Our target is a DnaJ domain protein, of the heat shock family, from Leptotrichia. Its site is a largely helical surface of aromatic and aliphatic side chains, bordered by loops and charged residues.

Here is the target sequence, which may be one domain of the protein: MERNSIYDIKSVEDLKKVFKTFKEAKENVAQILNIEKATARSWQNLYEKYILPKTQEDMYFKDEVSKNIFYLVELNGKLQMDFLGVSYEFYTDEKKANKWYKQMVKKIHPDICRHPKATEAMQSLENLYKGMIRK

And here is the starting design, a 71-residue minibinder: HSNGVKYTEEEKIQAAKEFIAQQRAQYGAINRYERLNAGNPEMMEELKEIREAGEKLLAEEEKELRRILAQ

Co-folded model of the target and the binder:
């Protein structure tokens, strides 16, 4: 089975149409992904664990840039600020806020970063920065 | 805070409840990406750190709300 055919599996029902047994499905998924073993408890678990991730283009955690994009896009509030490294000083010291902003732009700007969520992350970054330097 | 109006006790309680609800909602994203990345141990560890930090912050916010309600 070619890699392109795994991208045609868009549901658990599709997965069951391709493979006759759960054991057969696990063995073939492992082979397609070039991993030693696929460990799954059910058809749904196999699909969500090994197939669904391969049909998505972005992976938030492959590197530091992708992780920051996750923080900017998917988190909010204090948790977001903690993981981005935003401190209270950013709201009283515009030079520190500007330095942080420039460092982040260098990592995530769509002209530099090909991440599918880079534009959305840039918008979130701009909104945060504007809040730090508001008059 | 936008117009200088001071908040009543009821408004402070409502704001705290809304903040807690907002914090809970971001667990949906964390849970979703845990499922999507279950076959990648490094990513699962990163997501675990975020989830644990979020659980700690949520517990602190809930404790503060209970303190306000007890006044």
């Amino acid at each position: 089975m070619e890699r392109n055919s795994i991208y045609d599996i868009k549901s658990v029902e599709d997965l069951k149409k391709v493979f006759k047994t759960f054991k057969e499905a696990k063995e073939n998924v492992a082979q397609i992904l070039n991993i030693e073993k696929a460990t799954a408890r059910s058809w749904q678990n196999l699909y969500e664990k090994y197939i669904l991730p391969k049909t998505q283009e972005d992976m938030y955690f492959k590197d530091e840039v992708s992780k920051n994009i996750f923080y900017l896009v998917e988190l909010n509030g204090k948790l977001q600020m903690d993981f981005l490294g935003v401190s209270y000083e950013f709201y009283t010291d515009e030079k520190k806020a500007n330095k942080w902003y420039k460092q982040m732009v260098k990592k995530i700007h769509p002209d530099i970063c090909r991440h599918p969520k880079a534009t959305e992350a840039m918008q979130s970054l701009e909104n945060l920065y504007k809040g730090m330097i508001r008059k | 805070h936008s117009n200088g109006v001071k908040y009543t006790e009821e408004e402070k309680i409502q704001a705290a409840k809304e903040f807690i609800a907002q914090q809970r909602a971001q667990y949906g994203a964390i849970n979703r990406y845990e499922r999507l990345n279950a076959g990648n141990p490094e990513m699962m560890e990163e997501l675990k750190e975020i989830r644990e930090a979020g659980e700690k912050l949520l517990a602190e916010e809930e404790k503060e709300l209970r303190r306000i309600l007890a006044q």

Two binder helices faced the site. Each round mutated the best design so far, which I'll call the reference, and was compared with it. All structures and binding effects here were predicted by a model, and experiments might show something different.

## Round 1: Y33D

Let's begin on the binder's first helix, where Y33D replaced a tyrosine lying against the target's Tyr60, Phe70 and Glu74. The mutant was predicted to bind far worse, and it could not be placed reliably on the target. Aspartate probably both removed a broad packing surface and brought a negative charge close to Glu74.

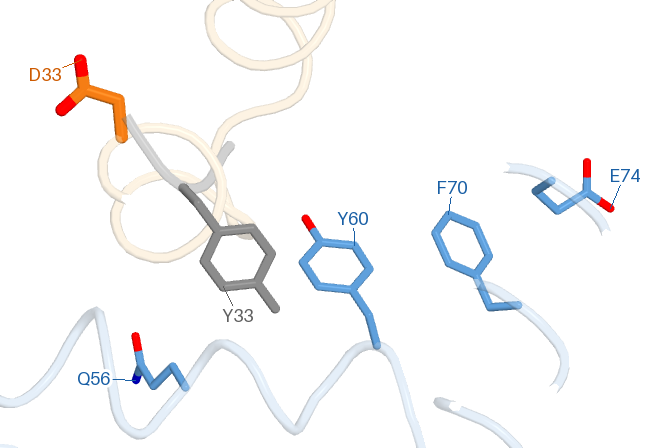
Y33D, with the old side chain gray, the new one orange, and target residues Gln56, Tyr60, Phe70 and Glu74 blue. Here and below, any dashes link polar atoms that lie close in one sampled model; the text follows the consensus of the predictions, so the two can differ.

## Round 2: E46A

On the second helix, E46A removed a glutamate that touched the target's Phe61 and formed a salt bridge with its Lys67. Predicted binding was about the same, so the reference stayed. Alanine kept only the Phe61 contact, suggesting that the salt bridge added little, as is common when water competes for the charges.

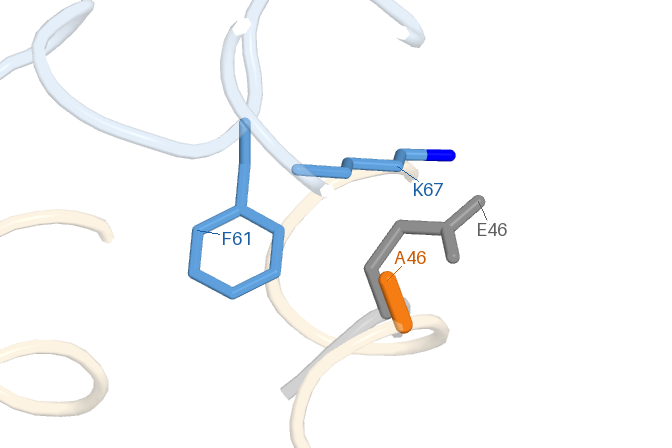
E46A beside target residues Phe61 and Lys67.

## Round 3: Q23E and Y33F

Q23E changed a first-helix glutamine hydrogen-bonded to the target's Asn76, while Y33F took the hydroxyl off the ring facing Tyr60, Phe70 and Glu74. The pair was predicted to bind much like the reference and was set aside. Binder Glu23 only grazed target Lys78 and Leu79, but the phenylalanine kept all three of tyrosine's partners and added Gln56. The ring seemed to matter more than its hydroxyl.

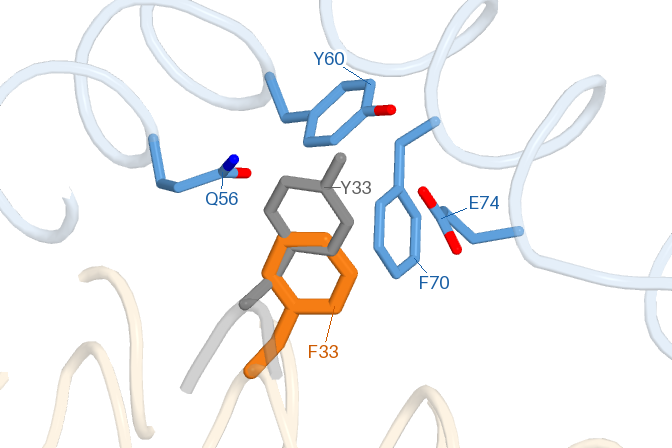
Y33F among target residues Gln56, Tyr60, Phe70 and Glu74.

## Round 4: L36F

L36F enlarged a first-helix leucine resting on the target's Pro53. Predicted binding hardly moved, and leucine stayed. The phenylalanine found no lasting partner, so the proline contact was probably dispensable.

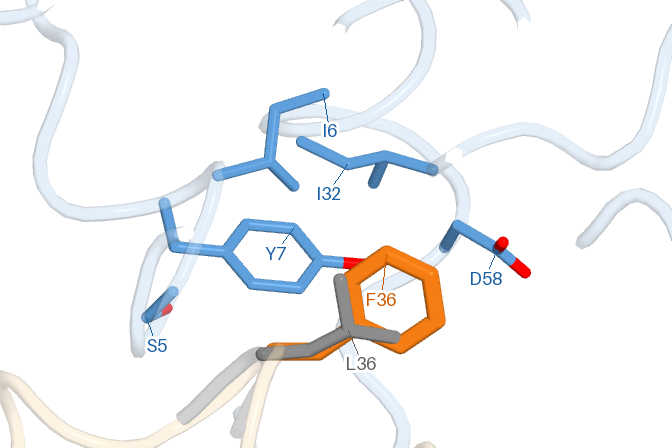
L36F, with the old binder overlaid on the new pose, near target residues including Tyr7 and Asp58.

## Round 5: I50Q

Now back to the second helix, where I50Q replaced an isoleucine surrounded by the target's Phe61, Phe70, Tyr71, Leu75 and Phe83. This design was predicted to bind far worse. No trustworthy bound arrangement emerged, but a likely explanation is that an amide loses its water in such a greasy hollow without finding replacement hydrogen bonds.

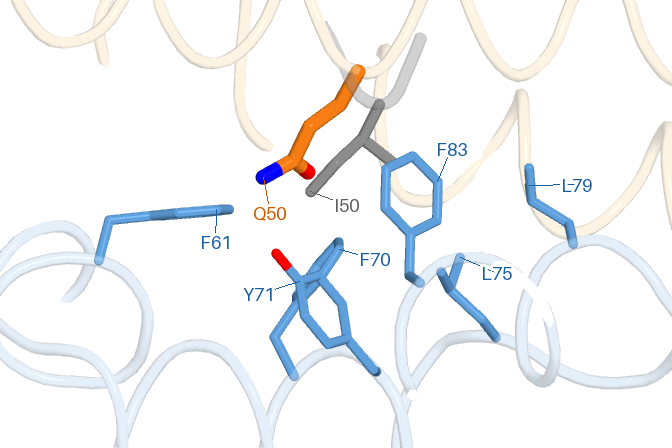
I50Q amid target residues including Phe61, Phe70, Tyr71 and Phe83.

## Round 6: A29T and N37Y

On the first helix, A29T changed an alanine touching the target's Glu74, and N37Y an asparagine with no regular partner. Together they were predicted to bind better, giving a new reference. The threonine stayed against Glu74, and the tyrosine brushed the target's loop at Asp58, Met59 and Tyr60. Binder Gln26 also gained a hydrogen bond to target Asn76 while leaving Leu75. Reaching the loop may have helped, though neither mutation was tested alone.

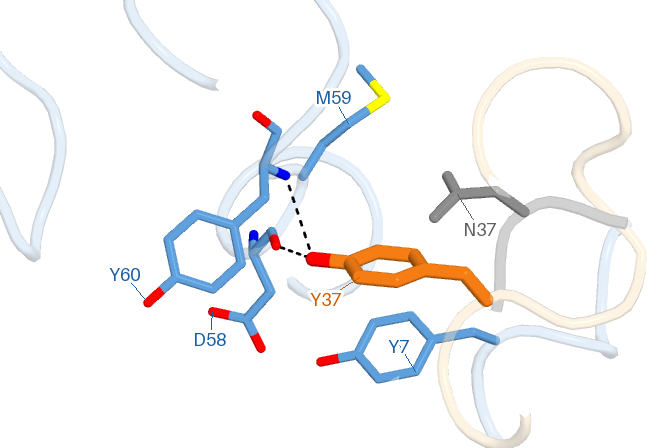
N37Y near target residues Tyr7, Asp58, Met59 and Tyr60.

## Round 7: Q22R, L47F and I50F

Q22R altered a first-helix contact with the target's Asn76. On the second helix, L47F replaced a leucine on target Phe61, and I50F the isoleucine among Phe61, Phe70, Leu75 and Phe83. The combination was predicted to bind worse. Arginine kept the Asn76 contact and both new rings reached Phe70, but binder Tyr33 lost target Glu74, and binder Ala53 lost target Phe83. Perhaps the added bulk shifted the helices.

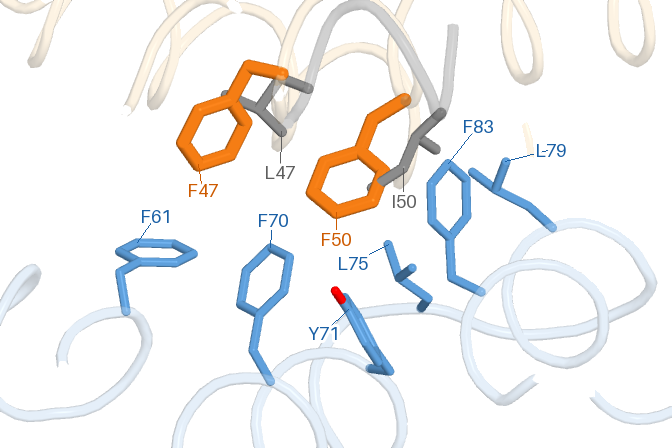
I50F and L47F with target residues including Phe61, Phe70, Tyr71 and Phe83.

## Round 8: Q26L and R35G

Q26L replaced a first-helix glutamine that hydrogen-bonded to the target's Asn76, including its backbone, and leaned on Leu79. R35G removed an arginine with no stable target contact. The prediction was for worse binding. Leucine lay against target Leu75 and Asn76, but its side chain cannot form hydrogen bonds. That loss could be responsible, as could glycine's tendency to loosen a helix.

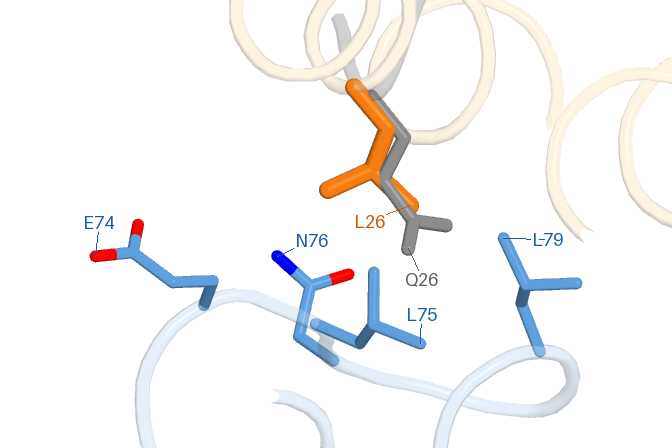
Q26L, overlaid on the new pose, beside target residues Glu74, Leu75, Asn76 and Leu79.

## Round 9: Q26N

Q26N shortened that same glutamine, the partner of target Asn76 and Leu79, by one carbon. This mutant was predicted to bind better and became the reference. Asparagine retained the hydrogen bond to Asn76's backbone and the Leu79 contact, giving up the other hydrogen bond. No new contact explained the gain, although a shorter amide may cost less to hold still.

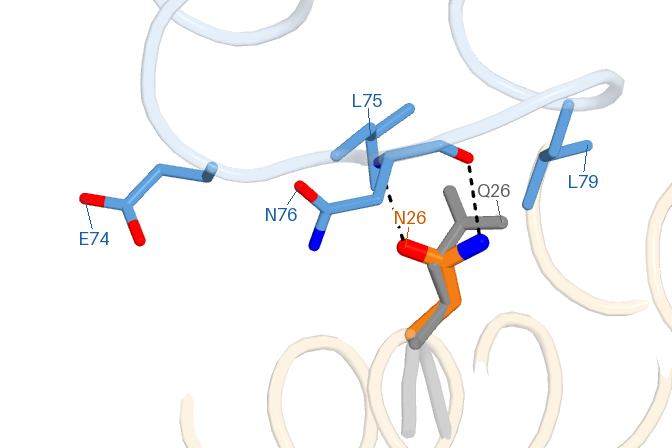
Q26N, overlaid on the new pose, with target residues Glu74, Leu75, Asn76 and Leu79.

## Round 10: R32K and E49Y

R32K exchanged a first-helix arginine, at this point salt-bridged to the target's Glu57, and E49Y a second-helix glutamate touching its Phe83. Binding was predicted to be essentially unchanged, and neither was kept. Lysine lost the bridge, tyrosine remained on Phe83, and binder Thr29 gained a hydrogen bond to the backbone of target Glu74. These effects may have been small, or may have cancelled.

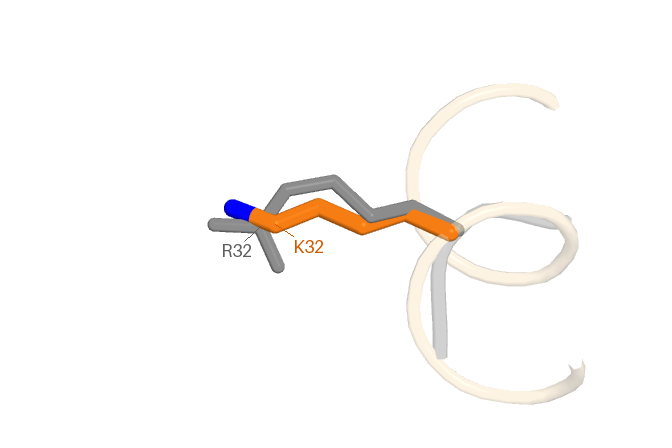
R32K, overlaid on the new pose, with no target residue close enough to draw.

## Round 11: Y33W and Y37R

Consider next two binder tyrosines. Y33W replaced the one touching target Glu57, Tyr60 and Phe70 and hydrogen-bonding to Glu74. Y37R replaced the other, by now settled against target Tyr7, Asp58 and Phe61 and bonded to Glu57's backbone. The result was predicted to bind worse. Tryptophan preserved much of the packing but lost the hydrogen bond, while arginine held on to nothing consistently. Either loss could have contributed.

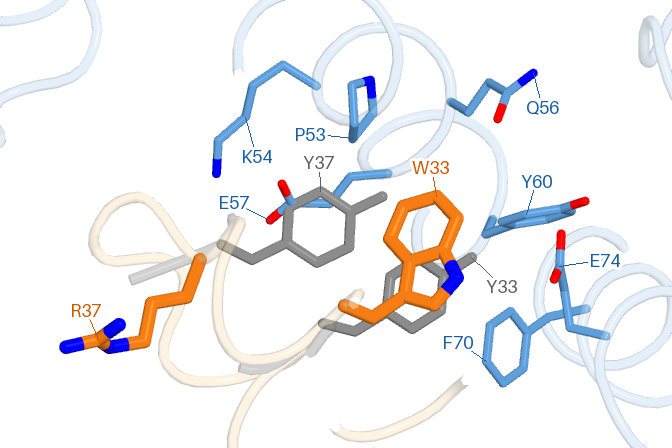
Y33W and Y37R with target residues including Glu57, Tyr60, Phe70 and Glu74.

## Round 12: Y33L and Y37N

Y33L and Y37N put smaller residues in place of those tyrosines, which spanned the target from Tyr7 and Phe61 across to Glu74. This pair was also predicted to bind worse. Leucine reached only target Glu57 and Phe70, asparagine hydrogen-bonded to Lys54, and binder Ile50 lost target Leu79. Apparently the smaller side chains could not cover the same surface.

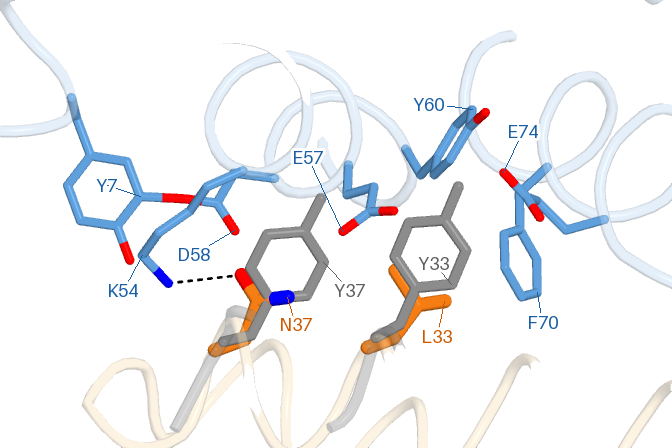
Y33L and Y37N with target residues including Lys54, Glu57, Tyr60 and Phe70.

## Round 13: M43A and I50L

On the second helix, M43A trimmed a methionine lying on the target's Phe61, and I50L reshaped the residue contacting Phe61, Phe70, Leu75, Leu79 and Phe83. Better binding was predicted, and both were carried forward. Alanine still touched Phe61, while leucine met Phe70, Tyr71, Leu79 and Phe83. Binder Glu46 gained packing and a hydrogen bond with target Tyr71, and binder Thr29 reached target Phe70. Together, the mutations may have let the helix sit more snugly.

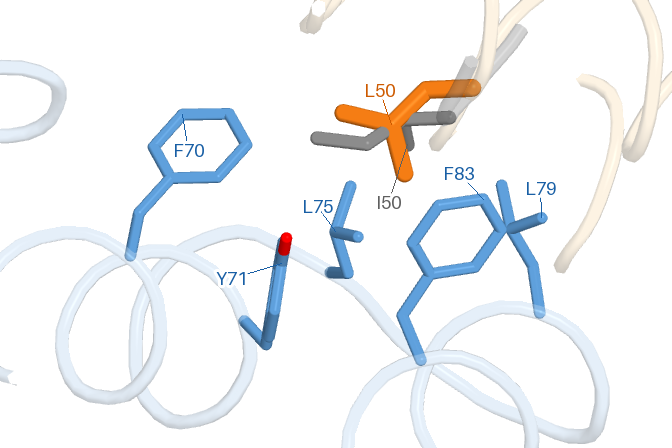
I50L, overlaid on the new pose, among target residues Phe70, Tyr71, Leu75, Leu79 and Phe83.

## Round 14: L36V and L57K

L36V shortened a leucine that skimmed the target's Glu57, and L57K put a charge where the second helix met its Lys78 and Leu79. The design was predicted to bind about equally well, leaving the reference in place. Valine made no persistent contact; lysine kept Leu79 and formed a salt bridge with target Asp82. Again, a salt bridge came with no clear difference, though shifting contacts elsewhere might have masked one.

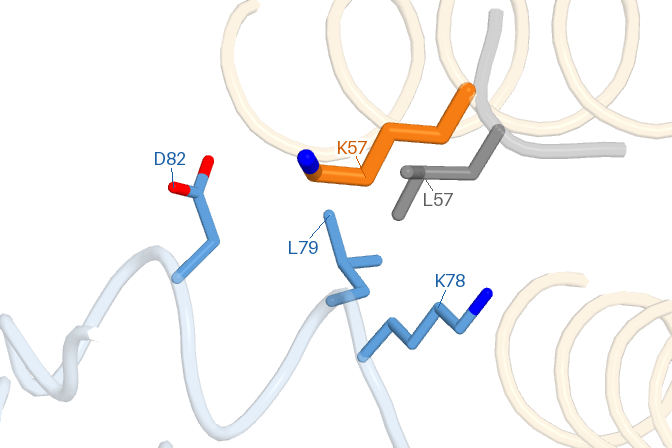
L57K beside target residues Lys78, Leu79 and Asp82.

## Round 15: S2P, Y27F and L57I

S2P, in a loop, and Y27F, on the first helix, changed residues without lasting target contacts. L57I changed the leucine on target Lys78 and Leu79. The trio was predicted to bind better and became the reference. Isoleucine kept both partners, the other two stayed off the interface, and binder Thr29 and Tyr37 lost target Phe70 and Glu57, respectively. The contacts did not explain this improvement.

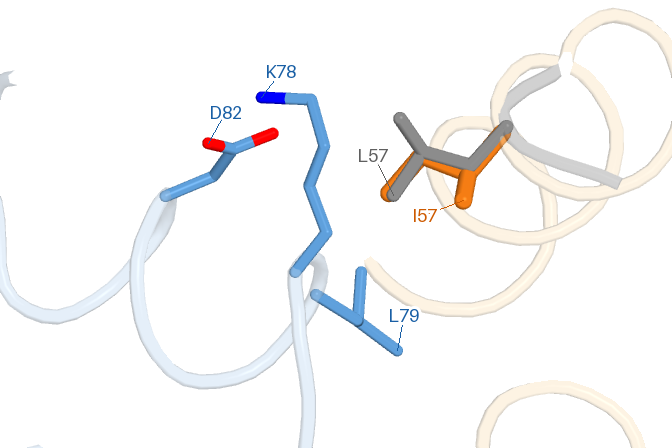
L57I, overlaid on the new pose, beside target residues Lys78, Leu79 and Asp82.

## Round 16: R24K and A59P

R24K and A59P changed one residue in each helix, neither engaged with the target. Predicted binding stayed level, and both were dropped. The new residues were equally unengaged. Proline usually strains a helix, but no net cost showed here.

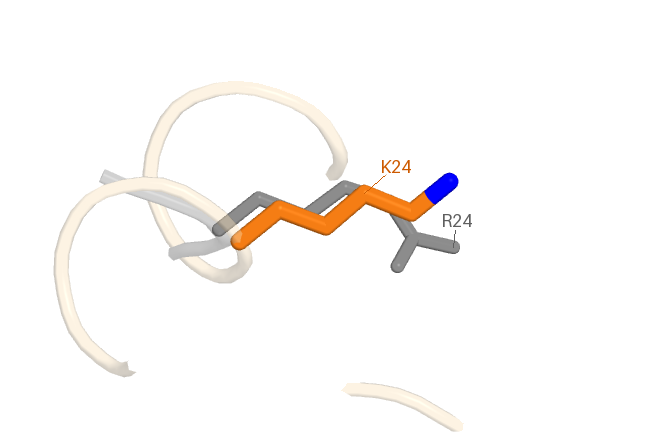
R24K, overlaid on the new pose, with no target residue near enough to show.

## Round 17: Q23Y and A43W

Q23Y enlarged a first-helix glutamine just reaching the target's Leu79, and A43W the second-helix alanine on its Phe61. This design was predicted to bind worse. Tyrosine settled on Leu79, and tryptophan added target Lys62 and a hydrogen bond to Phe61's backbone. However, binder Glu46 lost target Tyr71, and binder Leu50 lost target Phe70. Gains at the edges may have disturbed the center.

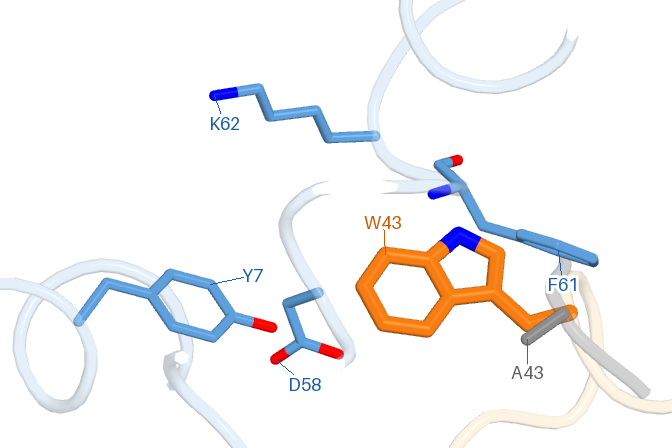
A43W, overlaid on the new pose, with target residues Tyr7, Asp58, Phe61 and Lys62.

## What the predictions favor

The best design came from round 15 and was predicted to bind far better than the start, with a confidently modelled interface. It carried S2P, Q26N, Y27F, A29T, N37Y, M43A, I50L and L57I.

Here is its sequence: HPNGVKYTEEEKIQAAKEFIAQQRANFGTINRYERLYAGNPEAMEELKELREAGEKILAEEEKELRRILAQ

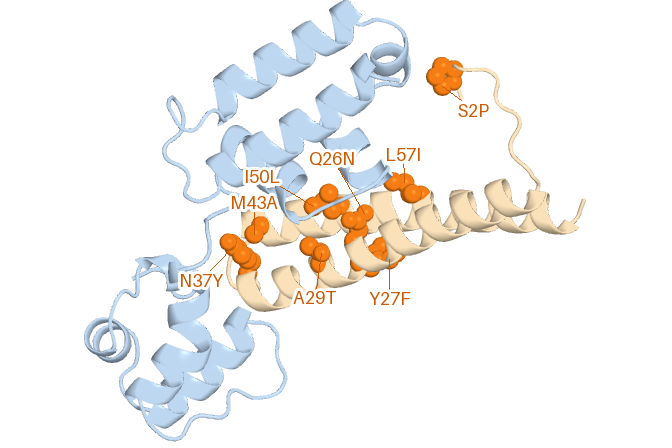
The final complex, with the target pale blue, the binder pale orange, and side chains that differ from the start as orange spheres.

So what does this target want? At the center, the predictions favor a medium-sized aliphatic residue at binder position 50, against target Phe70, Tyr71, Leu79 and Phe83, and a tyrosine, or probably phenylalanine, at position 33, against Tyr60, Phe70 and Glu74. They favor asparagine at position 26, bonded to the backbone of target Asn76.

Less certainly, since these arrived alongside other mutations, they favor binder Tyr37 against target Tyr7 and Phe61, a small residue at position 43 beside Phe61, threonine at 29 on Glu74, and isoleucine at 57 on Lys78 and Leu79. Individual salt bridges seemed to matter little.

Above all, the predictions argue against a small acid at binder position 33 or a polar amide at 50. More tentatively, they discourage replacing both tyrosines at 33 and 37, or crowding positions 43, 47 and 50 with large rings.